# Reshaping a Minibinder for an ArnR1-like Winged Helix Domain

The surface our binder covers is mostly helical, a stretch of phenylalanine, leucine and valine side chains interspersed with charged ones. It belongs to an ArnR1-like winged helix-turn-helix domain-containing protein from unclassified Candidatus Bathyarchaeota, and the 63-residue binder lays two helices across it.

Target: MEYERLTGRRGFLEIAESVLLSVGEGKRKTHIMYAANLNWKQLSRYLGFLERKGFIKHSDSNDVYELTDKGVRLLEVCRELRKLLS

Starting binder: SRLAELHREFEEALAEFRKWVSELKRAIAKGSSGATIQHALSKSVEYYNRVSDAIRKEFEVLQ

Modelled complex:
Amino acid sequence: MEYERLTGRRGFLEIAESVLLSVGEGKRKTHIMYAANLNWKQLSRYLGFLERKGFIKHSDSNDVYELTDKGVRLLEVCRELRKLLS
Amino acid sequence: SRLAELHREFEEALAEFRKWVSELKRAIAKGSSGATIQHALSKSVEYYNRVSDAIRKEFEVLQ
Repeated sequence: MEYERLTGRRGFLEIAESVLLSVGEGKRKTHIMYAANLNWKQLSRYLGFLERKGFIKHSDSNDVYELTDKGVRLLEVCRELRKLLS
Repeated sequence: SRLAELHREFEEALAEFRKWVSELKRAIAKGSSGATIQHALSKSVEYYNRVSDAIRKEFEVLQ
């Protein structure tokens, strides 16, 4: 974590967290792509994975991704750690 | 299976991560010793990295 941040490289969980933060209370895929600074292929793989693990859900009717309770709880713990490190 | 094992590793690491962040928060609030706070911080970072590694491995298997 610290080494990757100091070098500007991001670990997998940091990228996943960025995607989850970008999703928030509901976003379309293109918005998430720009907010998380990922290309379309990378984003598609992360979104598919995060949905499979139950961190986000996708509505086909309006093509919006939303955080699940599990996703919110993961972000809360990660945010608490970052806050305490500051 | 490998995927099931990696999922268990993820869930176990996540549980420990949540526990140690909670311990860190409590130690700070109670005004615990610097050594106690640093230990909880070190464990929190350790399990954050374990969560990251476990979820990355699952991601790679599913590609």

Every structure and binding effect here is computed, not measured. Each round mutates the incumbent, the best design so far, and only an improvement is carried forward.

## F17I, K25E, L62A and Q63F

Do F17I, K25E, L62A and Q63F improve recognition of the target? No, predicted recognition is far worse. In the incumbent, Phe17 rests against target Val77, Cys78 and Leu81, Lys25 grazes target Glu80, Leu62 meets target Phe49, and Gln63 hydrogen-bonds to target Arg45. The variant cannot be placed reliably, and we cannot single out a culprit.

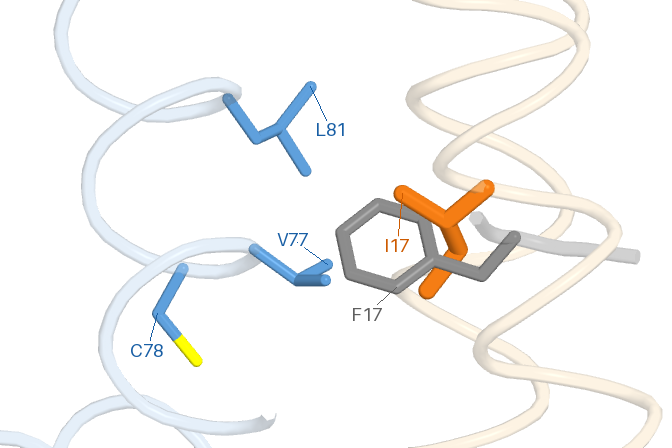
F17I beside target Val77, Cys78 and Leu81, with the old side chain gray, the new one orange and target residues blue. In every panel, a dashed line is a polar contact in that particular model; the description keeps to bonds found in a majority of the models.

## S52F

Can S52F out-bind the incumbent? No, it is predicted to fall short. Binder Ser52, on helix 2, hydrogen-bonds to the backbone of target Leu13. The variant's placement is uncertain, but phenylalanine lacks the hydroxyl and is probably too bulky for so close an approach.

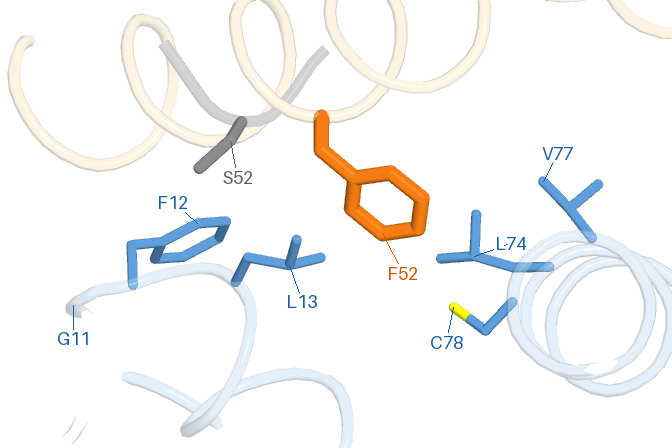
S52F with target Gly11, Phe12 and Leu13.

## R56V

Up, down or flat: where does R56V send predicted binding? Down. Binder Arg56, on helix 2, lies against target Phe12. No dependable pose emerges for valine, which may be too short to cover that ring and is less suited to a helix.

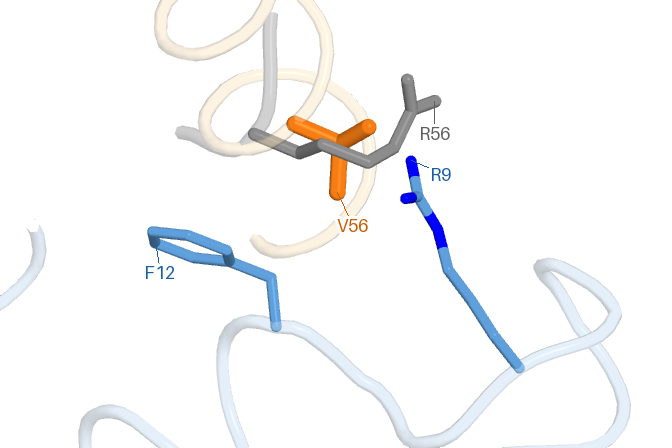
R56V with target Arg9 and Phe12.

## F10V, L24F, V45F and L62H

Do F10V, L24F, V45F and L62H bring stronger binding? No, modelled binding weakens sharply. Beforehand, binder Phe10, Leu24 and Leu62 touch target Phe55, Leu84 and Phe49, respectively, while binder Val45 has no regular partner. Afterward there is no trustworthy arrangement to inspect, and the effects remain entangled.

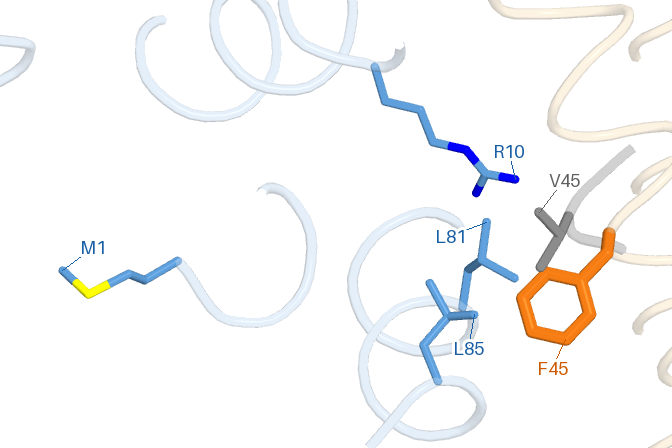
V45F with target Met1, Arg10, Leu81 and Leu85.

## H7N

Does H7N raise, lower or preserve predicted binding? It raises it, and H7N joins the incumbent. On binder helix 1, histidine and asparagine both hydrogen-bond to target Lys53, so the contacts do not explain the gain.

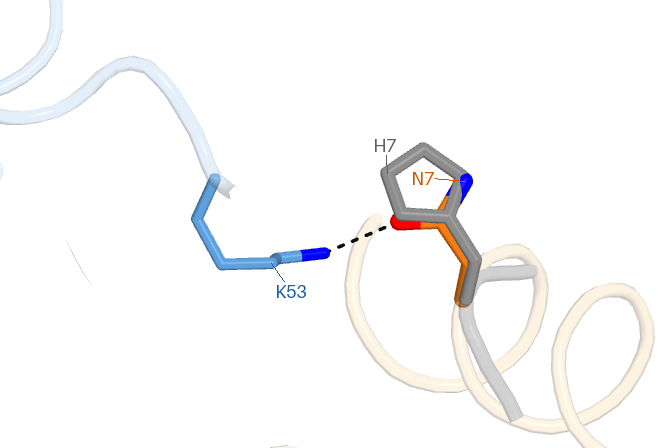
H7N with target Lys53.

## L24W, Y48F, R56L and F59V

Is the target better recognized with L24W, Y48F, R56L and F59V? No, computed recognition worsens greatly. Binder Tyr48 gives up the hydroxyl that bonds to target Arg82, and binder Phe59 loses the ring that meets target Phe12, Arg45, Tyr46 and Phe49. The side chains facing target Leu84 and Phe12 from positions 24 and 56 also change. No convincing pose results, and any of these could contribute.

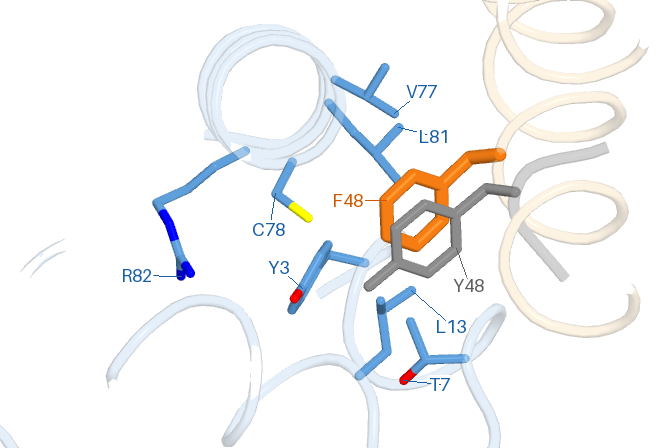
Y48F with target Leu13, Leu81 and Arg82.

## K25R

Can K25R bind more tightly than the incumbent? No, the prediction is a tie. Binder Lys25, on helix 1, only brushes target Glu80 and Leu84, whereas arginine forms a salt bridge with the first and leans on the second. Perhaps the cost of shedding water offsets the new ion pair.

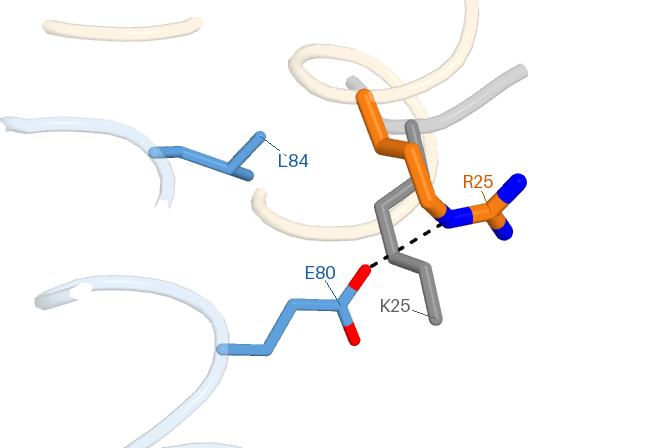
K25R with target Glu80 and Leu84.

## F10L, R56H, E60G and Q63G

Do F10L, R56H, E60G and Q63G move binding up, down or nowhere? It is predicted to stay flat. Binder Leu10 keeps target Lys53 but loses Phe55, binder His56 still meets target Phe12, and binder Gly63 forfeits the hydrogen bond to target Arg45. Position 60 has no lasting contact either way. New packing by binder Tyr48 and Ile55 may compensate.

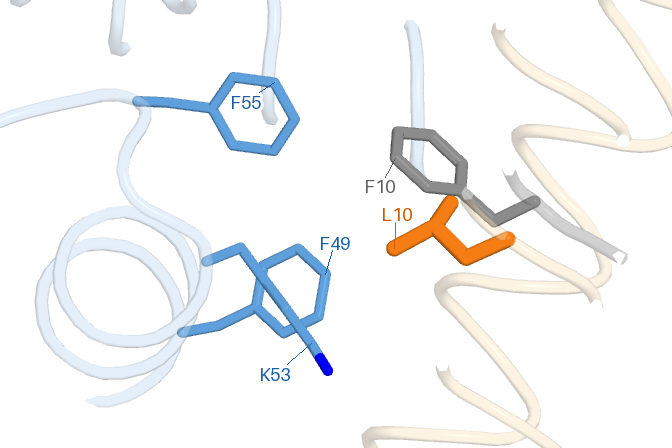
F10L with target Phe49, Lys53 and Phe55.

## R18W

Does R18W produce stronger binding than the incumbent's? Yes, much stronger binding is predicted, and we carry it forward. Binder Arg18, on helix 1, touches target Val77 but sits near the similarly positive target Arg73. Tryptophan lies against target Lys70, Arg73 and Val77, plausibly trading repulsion for broad packing. Binder Leu14 also picks up target Phe55, though binder Leu62 loses its contacts.

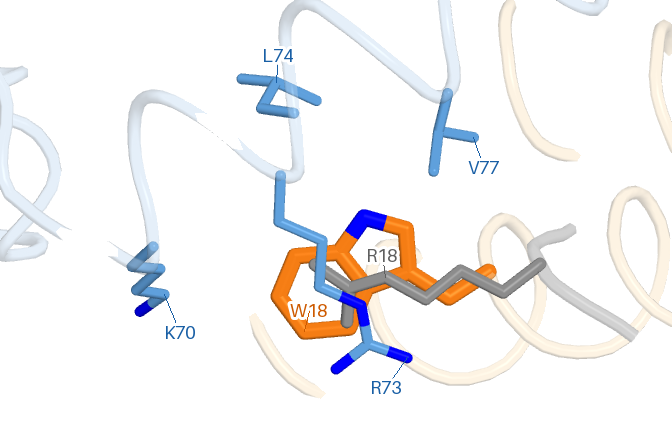
R18W with target Lys70, Arg73, Leu74 and Val77.

## F10L

On its own, does F10L raise, lower or preserve binding? It lowers the predicted strength. Binder Phe10, on helix 1, spans target Phe49, Lys53 and Phe55, and leucine no longer reaches Phe55. That aromatic contact probably helps, although its loss was tolerated earlier, alongside other mutations and before R18W.

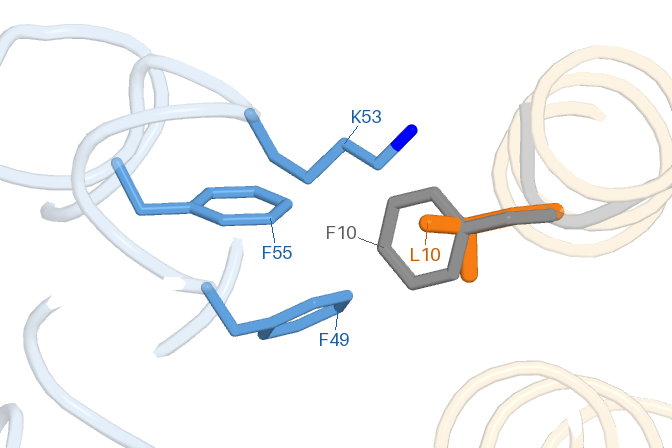
F10L with target Phe49, Lys53 and Phe55.

## E11D

Does E11D confer better recognition? No, computed recognition is about the same. Binder Glu11, on helix 1, forms a salt bridge with target Lys70, while the shorter aspartate finds no consistent partner. That bridge therefore seems dispensable.

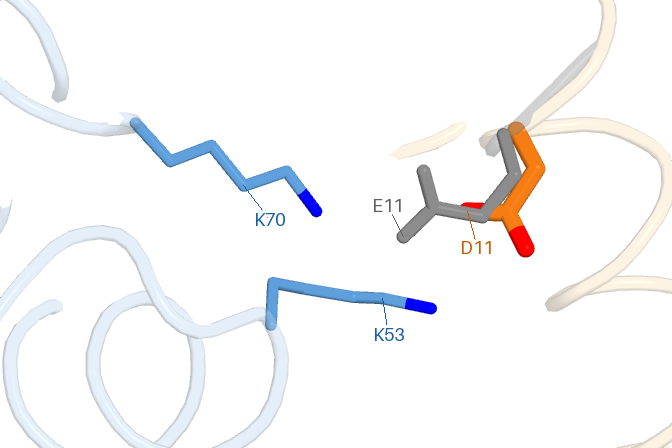
E11D with target Lys53 and Lys70.

## N7H

Can the reversal N7H out-bind the incumbent? No, they are predicted to tie, so Asn7 stays. Either side chain hydrogen-bonds to target Lys53. Asparagine's earlier advantage may depend on the surrounding sequence.

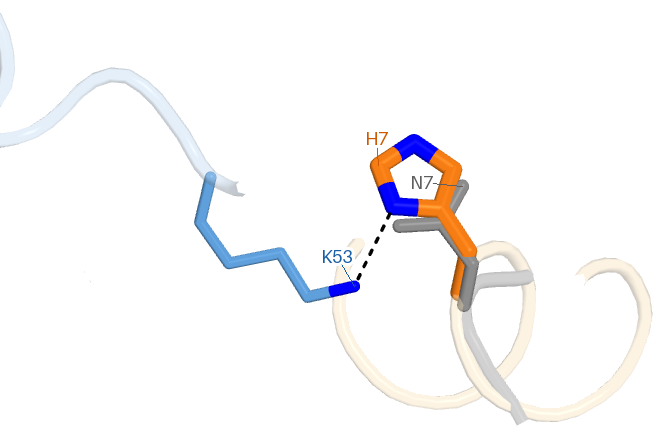
N7H with target Lys53.

## I55L

Is modelled binding up, down or flat with I55L? Flat. Binder Ile55, on helix 2, nestles against target Phe12, Leu13 and Phe49. Leucine keeps both rings and exchanges Leu13 for target Lys53, suggesting that either aliphatic shape will serve.

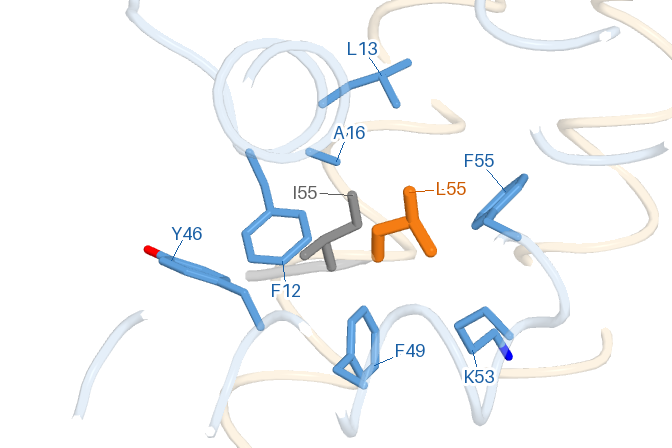
I55L with target Phe12, Leu13, Phe49 and Lys53.

## F10R

Does F10R strengthen binding? No, predicted binding is far weaker. The binder loses its ring against target Phe49, Lys53 and Phe55 and puts a positive charge near target Lys53 and Lys70. The pose shifts, and binder Asn7 loses its hydrogen bond. Lost packing and repulsion likely act together.

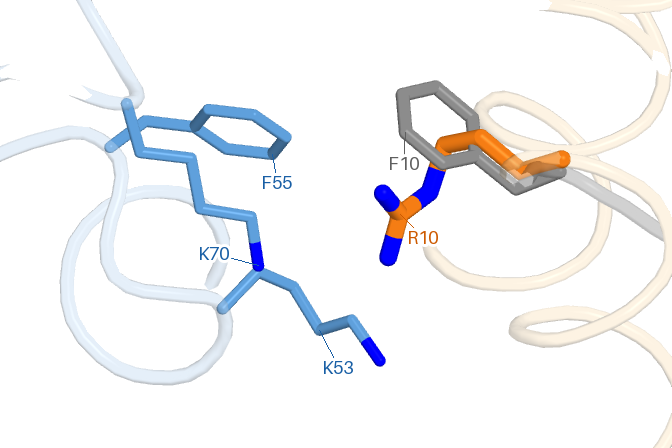
F10R with target Lys53, Phe55 and Lys70, the old binder overlaid on the new pose.

## R56K

Is binding raised, lowered or preserved by R56K? Lowered, in the prediction. Lysine retains both the charge and the contact with target Phe12, so the contacts offer no clear explanation. Arginine's flat end may simply suit that ring better.

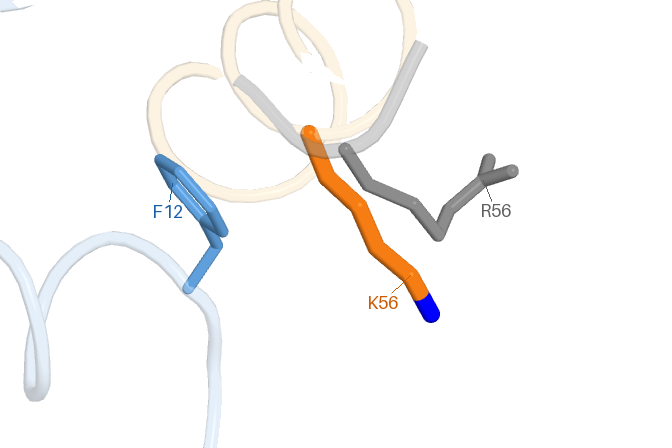
R56K with target Phe12.

## N7H, E11D, W18R and E58I

Do N7H, E11D, W18R and E58I improve recognition? Yes, predicted recognition improves, and this becomes the incumbent. Binder His7 keeps the bond to target Lys53 and adds contact with target Phe49 and Arg52. Binder Asp11 moves the salt bridge from target Lys70 to Lys53. Binder Arg18 loses Lys70 and again faces the charge of target Arg73, but hydrogen-bonds to its backbone.

On helix 2, Ile58 stays against target Phe49 without glutamate's bridges to Arg52 and Lys53. This might free Lys53 for Asp11, but E58I is never tested alone, so credit belongs to the combination.

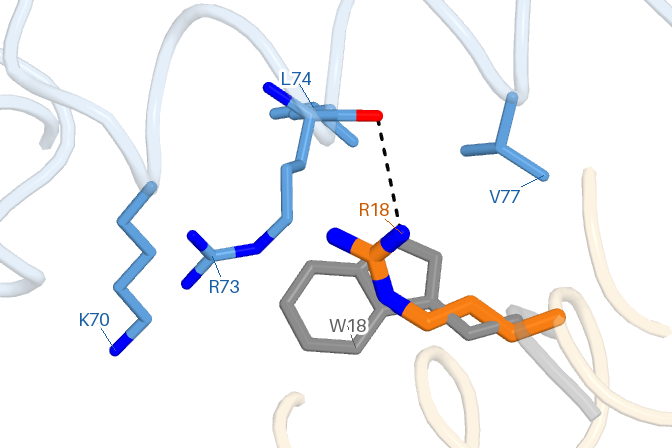
W18R with target Lys70, Arg73, Leu74 and Val77.

## H7Y, S52Y, I55F and F59D

Can H7Y, S52Y, I55F and F59D together beat the incumbent? No, predicted binding falls far short. Binder His7, Ser52 and Ile55 all grow, although Ser52 already sits close enough to bond to the backbone of target Phe12 and Leu13. Aspartate puts a charge where binder Phe59 met aromatic rings. Crowding and lost packing are plausible, but there is no reliable pose to check.

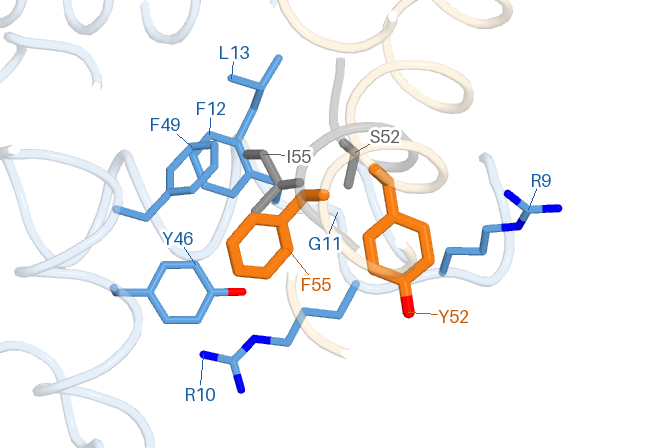
S52Y and I55F with target Phe12, Leu13, Tyr46 and Phe49.

## What this target wants

The best design is the one made by N7H, E11D, W18R and E58I. Because positions 7 and 18 revert, it differs from the start only by E11D and E58I, yet its predicted binding is far better.

Best design: SRLAELHREFDEALAEFRKWVSELKRAIAKGSSGATIQHALSKSVEYYNRVSDAIRKIFEVLQ

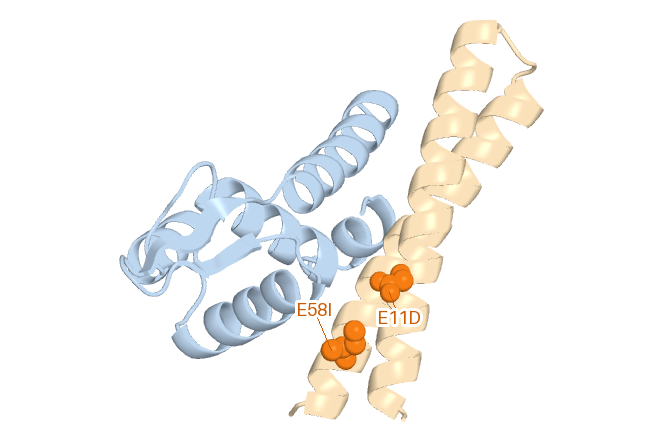
The whole complex, with the target pale blue, the binder pale orange and the E11D and E58I side chains as orange spheres.

The predictions favor a largely hydrophobic face across both binder helices. On helix 1, they prefer an aromatic Phe10 against target Phe49, Lys53 and Phe55. On helix 2, they favor a small, hydrogen-bonding Ser52 at the backbone of target Leu13, isoleucine or leucine at 55, and arginine over valine or lysine at 56. Binder Phe17, Tyr48 and Phe59 supply further aromatic packing, though none is tested alone.

Around target Lys53, the favored arrangement combines binder His7, Asp11 and Ile58. Binder position 18 benefits greatly from tryptophan in one setting, while arginine serves in the best design. The predictions argue against positive charge at 10 and bulk at 52, and against assuming that an added salt bridge must help.